A nanobody against a bacterial acyl carrier protein

The surface that the nanobody covered on this bacterial acyl carrier protein was a largely helical patch of hydrophobic side chains, bordered by aspartates and glutamates. It offered nonpolar groups to bury in the middle and partners for hydrogen bonds and salt bridges around the rim.

The target sequence was: MFDRVSAIISKQLDIDKGTITPESRLIEDLKADSLDVVELIMDLEQEFGIEIPDDELPKIRTVGDIVGYINNK

The starting nanobody was: QVQLQESGGGLVQAGESLRLSCAASGGRIIVAIMGWFRQAPGKEREFVASIDVLTGRTYAMDFVKGRFTISRDNSKNTLYLQMNSLKPEDTAVYYCAAARTNRLRLRPEDVDYWGQGTQVTVSS

This is the structural model for those sequences.
């Protein structure tokens, strides 16, 4: 799961996949802005066939948060 | 159909306060910025204030700064505009707006979803 999510993030943000860890913060560490995060969430929903509720979006801060949400759905 | 719905407008006297609310219905709205615009009769719609829904960073135009406070309740996914020390000049239809943009100071062309508007009337 982590590898698939990291590949999408790497492509979307144009960063080296090898620098991504579960503790990587999307905004602070990977330098995404809020639009980047919105677009990333839309791509993840399409890839994994999920809908992330609006009240869960602000809770997603790290790559590990994304993976945890997908695994626990 | 996804729609934004404002509430909380009305008639008040100068110096009083109102709190506007905006909620989405009919589906999810996934945007980075939400905000408020207003339009007085015969005038163009003007930007008032905005909030980044992920970071909580806010911006307000100088003509309302210190009087209006924008906020959002993440648990209810509801946008608020607290309007204090209202003046007759604040009389307008107030519109909720949501945008997929990275610009905190919104322009009308940035907005992807508009509310239907709520009338605020401030009498002297």
């Amino acid at each position: 799961m982590f590898d698939r999510v990291s590949a999408i993030i790497s492509k979307q943000l144009d960063i080296d996949k090898g620098t991504i860890t579960p503790e990587s913060r999307l905004i602070e560490d990977l330098k995404a802005d809020s639009l980047d995060v919105v677009e990333l969430i839309m791509d993840l929903e399409q890839e994994f066939g999920i809908e992330i509720p609006d009240d869960e979006l602000p809770k997603i801060r790290t790559v590990g948060d994304i993976v945890g949400y997908i695994n626990n759905k | 159909q996804v729609q934004l719905q404002e509430s909380g407008g009305g008639l008040v006297q100068a110096g009083e306060s109102l709190r506007l609310s905006c909620a989405a219905s009919g589906g999810r709205i996934i945007v980075a910025i939400m905000g408020w615009f207003r339009q007085a009769p015969g005038k163009e719609r003007e930007f008032v204030a905005s909030i980044d829904v992920l970071t909580g960073r806010t911006y307000a135009m100088d003509f309302v700064k210190g009087r209006f406070t924008i906020s959002r309740d993440n648990s209810k996914n509801t946008l608020y505009l607290q309007m204090n020390s209202l003046k007759p000049e604040d009389t307008a239809v107030y519109y909720c707006a949501a945008a997929r943009t990275n610009r905190l100071r919104l322009r009308p062309e940035d907005v992807d979803y508009w509310g239907q508007g709520t009338q605020v009337t401030v009498s002297s």

Residues are numbered sequentially along each chain, without an antibody numbering scheme. All structures, and every gain, loss or neutral effect described here, were computed rather than measured.

At the start, the binder's CDR1 placed R28 in salt bridges with target E45 and E51, and I30 against target V38. In CDR2, binder D52 hydrogen-bonded to target S34, while binder L54 lay against target S34 and V37. N102 of CDR3 met target D33 and L35. Each design was made from the running best, initially this starting nanobody, and compared with it.

The first design, I29->L in CDR1, was predicted to leave binding about the same. Both isomers only brushed target D54, so rearranging the branch of the side chain added no contact, and neighboring binder I30 lost its hold on target V38. The starting nanobody remained the running best.

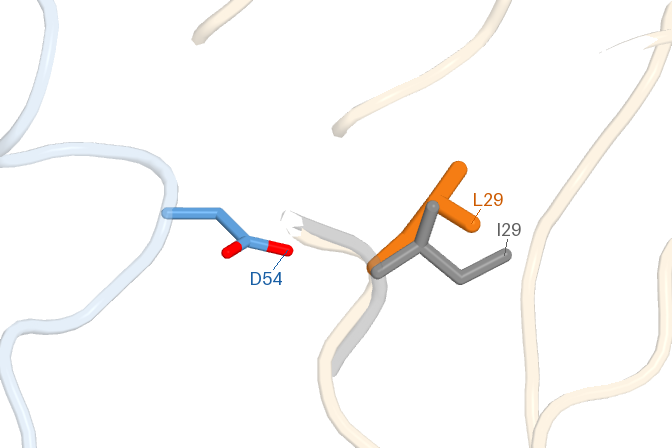
I29->L beside target D54, with the old side chain in gray, the new one in orange and target residues in blue, as in all the close-ups. Throughout, dashed lines are the polar contacts of just the one model drawn; a bond that most other predictions lack is treated as absent in the text.

The pair I30->L/R57->D, in CDR1 and CDR2 respectively, was predicted to improve binding. Where I30 had rested on target V38 alone, L30 reached across V38, I41, M42 and L57. Leucine branches farther from the backbone than isoleucine, which may have let it spread over this hydrophobic patch. Binder position 57 made no lasting contact as either arginine or aspartate. The contacts pointed to L30, but the changes were not tested separately, and both passed into the new running best.

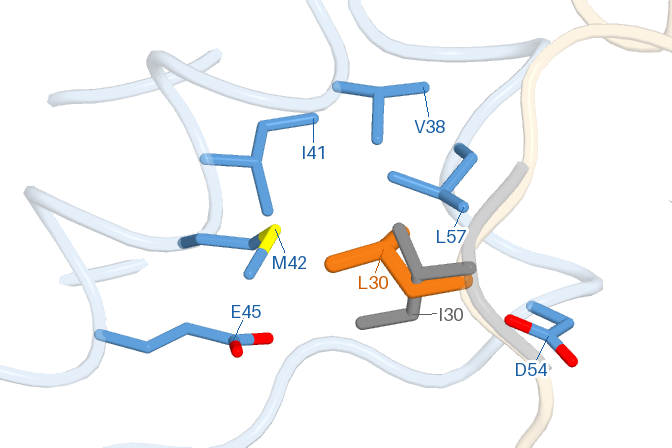
I30->L among target V38, I41, M42 and L57.

With N102->R in CDR3, predicted binding was essentially unchanged. The asparagine had hydrogen-bonded to target D33 and leaned on L35. Arginine kept the L35 contact and formed salt bridges with target D33 and D36, while binder A32 also came against L35. Charge pairs at an exposed rim may do little more than repay the cost of shedding water and fixing a flexible side chain. N102 was retained.

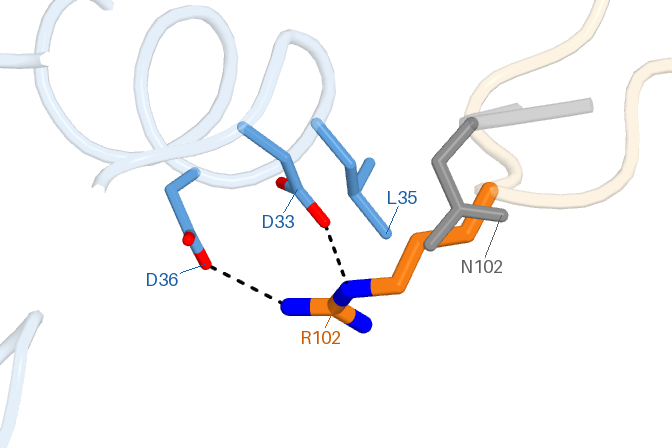
N102->R near target D33, L35 and D36.

I29->L was then tried on the background containing L30 and D57, and was predicted to improve binding. Binder residue 29 hydrogen-bonded through its backbone to target D54 both before and after, and L30 lost contact with target I41, so the contacts did not explain the gain. Since the same change had been neutral earlier, its value seemed to depend on the surrounding sequence. This design became the running best.

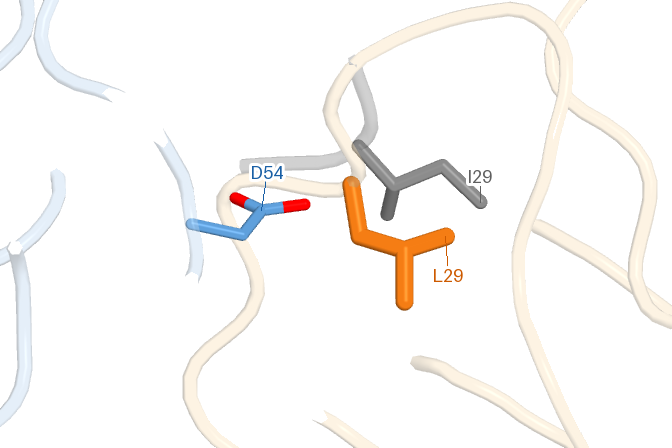
I29->L in the binder carrying L30, with target D54.

Shortening a CDR1 side chain by R28->T was predicted to impair binding. Arginine had formed a salt bridge with target E45, lain along E51 and hydrogen-bonded to the backbone of target I52. Threonine managed only a hydrogen bond to E51, probably because it was too short to span these partners. Added contacts of binder L30 with target I41 and of framework N77 with target D54 did not compensate, and R28 stayed.

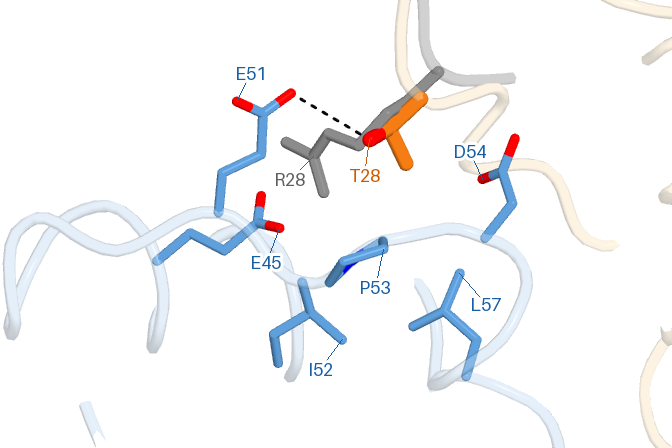
R28->T with target E45, E51 and I52.

The double CDR1 change G27->S/L30->Y was also predicted to impair binding. In the running best, L30 lay lightly across the hydrophobic patch and its rim. Tyrosine pressed on target V38, M42 and E45 and hydrogen-bonded to E45, but no longer reached I41 or L57. Serine lost the glycine's faint contact with target D54. Although binder R28 gained a salt bridge to target D54, it left E51, the backbone bond from binder L29 to D54 disappeared, and framework N74 parted from target P58. Either change could have displaced the loop, and neither was kept.

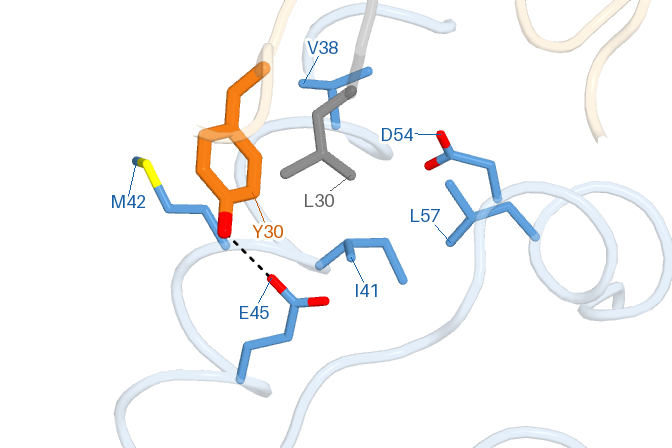
L30->Y with target V38, I41, M42, E45 and L57.

At the same positions, G27->L/L30->P was predicted to impair binding severely. Proline contacted only target M42, and L27 found no stable partner. Binder R28, L29 and N74 again lost their respective contacts with target E51, D54 and P58, and a new salt bridge from binder R100 to target E39 did not rescue the design. Replacing a flexible glycine and introducing a rigid proline could each have distorted CDR1, so the loss could not be assigned to one. Both were discarded.

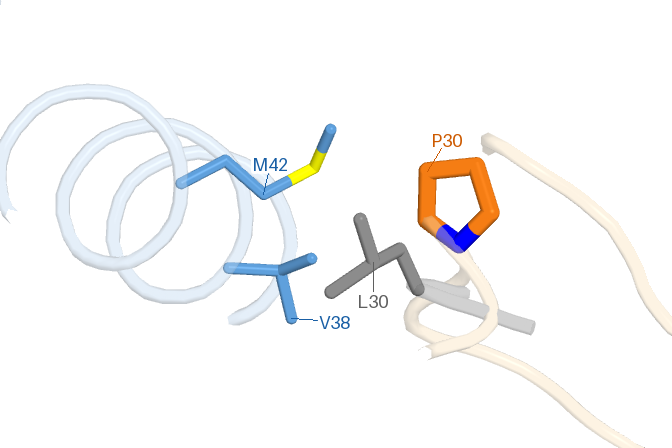
L30->P with target V38 and M42, the old binder laid onto the new pose.

The single change L30->V was predicted to impair binding greatly. Valine only grazed target V38 and M42, giving up the leucine's light contacts with I41, E45, D54 and L57. Like the original isoleucine, it branches next to the backbone, and it is also a carbon shorter. Hydrophobic character alone was apparently insufficient without the shape to reach across the patch. The running best kept L30.

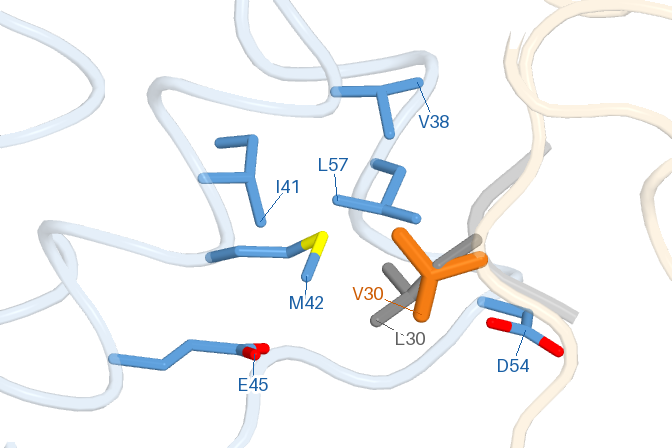
L30->V facing target V38, I41, M42 and L57.

Combining R28->W/T55->L, in CDR1 and CDR2, brought a large predicted impairment of binding. Tryptophan lay against target E51 and P53 but lacked the arginine's bonds to E45 and the I52 backbone. Binder T55 had skimmed target I27 and S34, whereas leucine settled on I27 alone. The lost polar bonds offered a plausible cause, consistent with the threonine result at position 28, although L55 might have contributed. The pair was dropped.

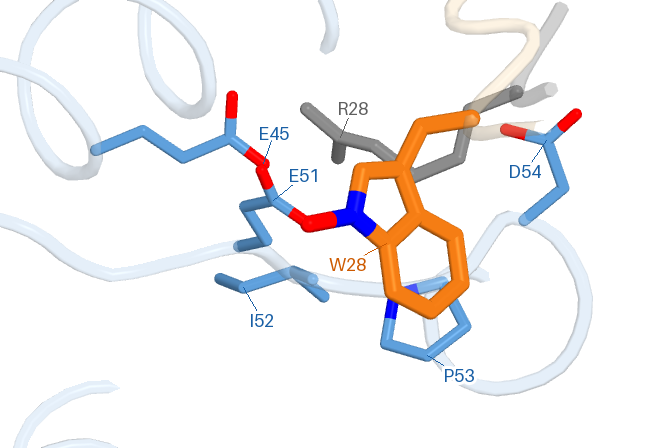
R28->W with target E45, E51, I52 and P53.

L29->N, a polar replacement in CDR1, was predicted to impair binding. The backbone hydrogen bond to target D54 survived, and binder R28 even gained a salt bridge to that aspartate, so the contacts left the loss unexplained. A hydrophobic side chain here may have helped support the loop itself. L29 was kept.

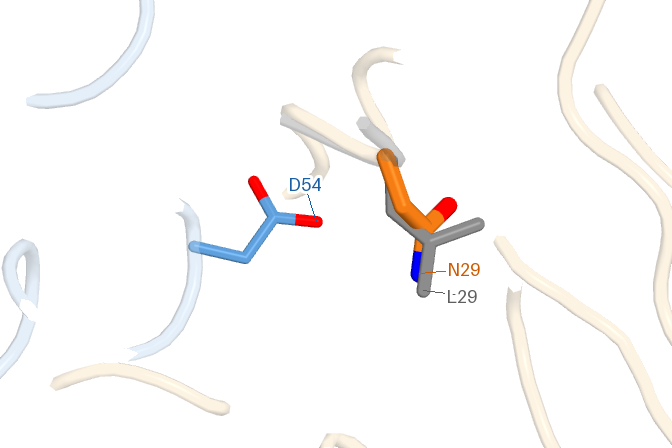
L29->N beside target D54.

In CDR2, D52->S was predicted to impair binding sharply. The binder's aspartate had hydrogen-bonded to target S34, whereas the serine design could not be placed reliably on the target, leaving its contacts unknown. A short, neutral hydroxyl may have been a poor substitute for the carboxylate. The change was not adopted.

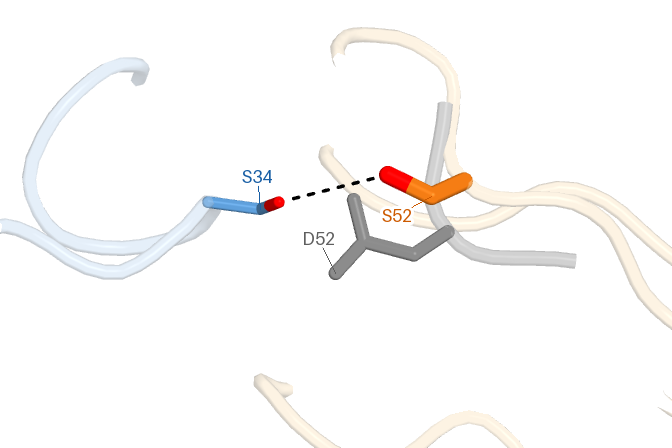
D52->S with target S34.

A large impairment was likewise predicted for D52->V. Valine remained at the fringe of target S34 but had no side-chain group able to accept a hydrogen bond, and a new contact between binder A32 and target L35 did not offset the loss. Together, the serine and valine results suggested that the pairing of carboxylate and hydroxyl helped locate the binder. D52 stayed in the running best.

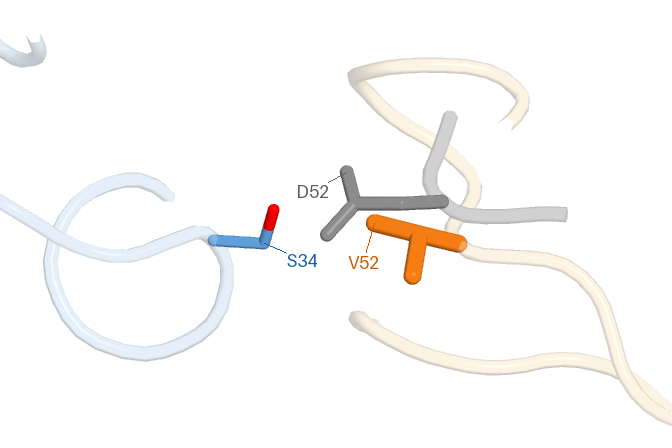
D52->V with target S34.

Removing a CDR3 side chain by T101->G was predicted to impair binding heavily. Threonine had made only glancing contact with target L35, and glycine made none that persisted. So small a contact hardly accounted for the effect, and glycine may instead have loosened the loop that presented binder R100 and N102. T101 was retained.

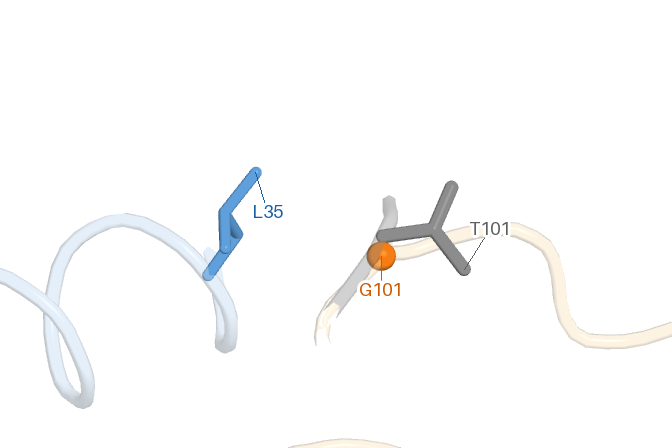
T101->G near target L35.

Enlarging a CDR2 side chain by L54->W was predicted to improve binding. Leucine had covered target S34 and V37, and tryptophan preserved those contacts while extending to target I41 and L57. Binder R28 also gained contact with target L57, and binder L30 with I41. The broad indole ring probably filled hydrophobic space that leucine had left open, so that CDR1 and CDR2 closed on the same patch. This design became the running best.

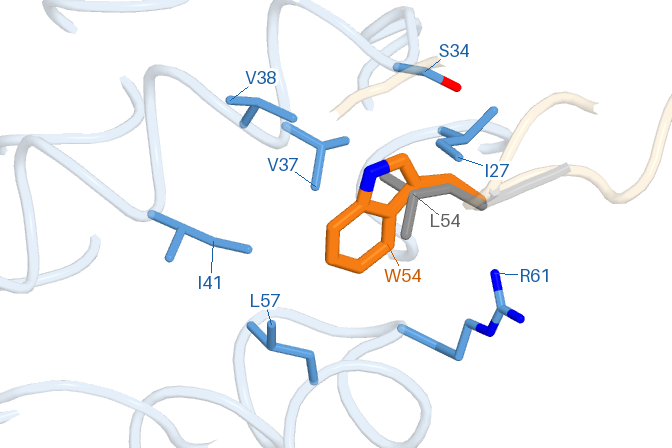
L54->W among target S34, V37, I41 and L57.

On that background, R28->Q made no appreciable difference to predicted binding. Glutamine replaced the salt bridge to target E45 with a hydrogen bond and kept both the E51 contact and the bond to the I52 backbone, though it did not reach target L57. Set beside the threonine and tryptophan designs, this suggested that a long, flexible hydrogen-bond donor mattered more than positive charge. The running best kept R28.

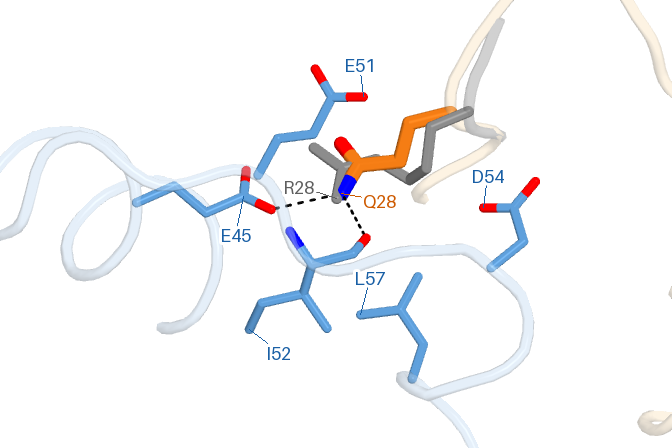
R28->Q with target E45, E51, I52 and L57.

R100->N in CDR3 was predicted to be about neutral for binding. Arginine had rested against target V38, whereas asparagine only skirted L35 and V38, and binder L30 lost contact with target M42. The arginine's contact therefore seemed to contribute little. The running best was left as it stood.

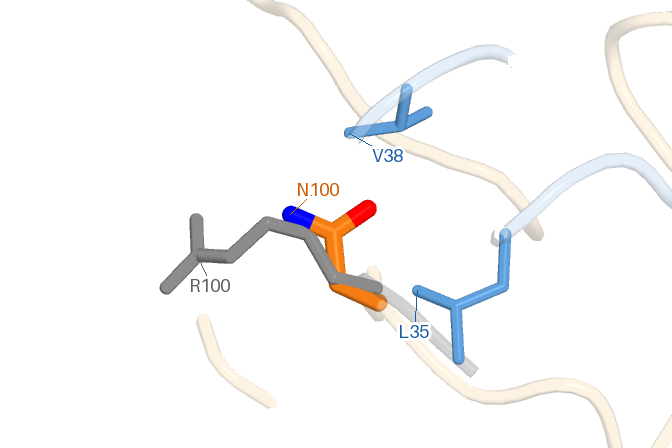
R100->N near target L35 and V38.

The best design overall was the one that introduced W54. It carried I29->L/I30->L/L54->W/R57->D, had a confidently modelled interface and was predicted to bind far better than the starting nanobody.

Its sequence was: QVQLQESGGGLVQAGESLRLSCAASGGRLLVAIMGWFRQAPGKEREFVASIDVWTGDTYAMDFVKGRFTISRDNSKNTLYLQMNSLKPEDTAVYYCAAARTNRLRLRPEDVDYWGQGTQVTVSS

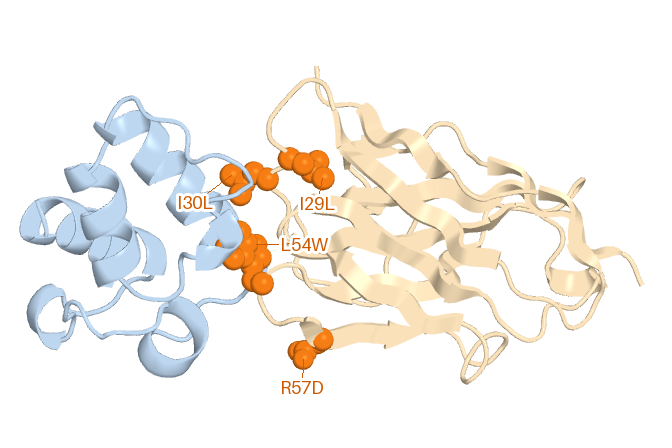
The final complex, with the target in pale blue, the binder in pale orange and the side chains that differ from the start as orange spheres.

For this target, the predictions favored broad hydrophobic coverage of V37, V38, I41, M42 and L57, supplied by leucine at binder position 30 and tryptophan at 54. Around that core they favored aspartate at binder position 52 to hydrogen-bond with target S34, and a long donor, arginine or glutamine, at 28 to join target E45 and the I52 backbone. Leucine was preferred at binder position 29, whose backbone met target D54, and threonine over glycine at 101, both perhaps for loop support. Binder positions 100 and 102 accepted either arginine or asparagine, and extra salt bridges to the acidic rim did not in themselves bring a predicted gain. The predictions argued against short side chains at binder positions 28 and 30, asparagine at 29, giving up the carboxylate at 52 and glycine at 101, and they cautioned against replacing G27 together with tyrosine or proline at 30.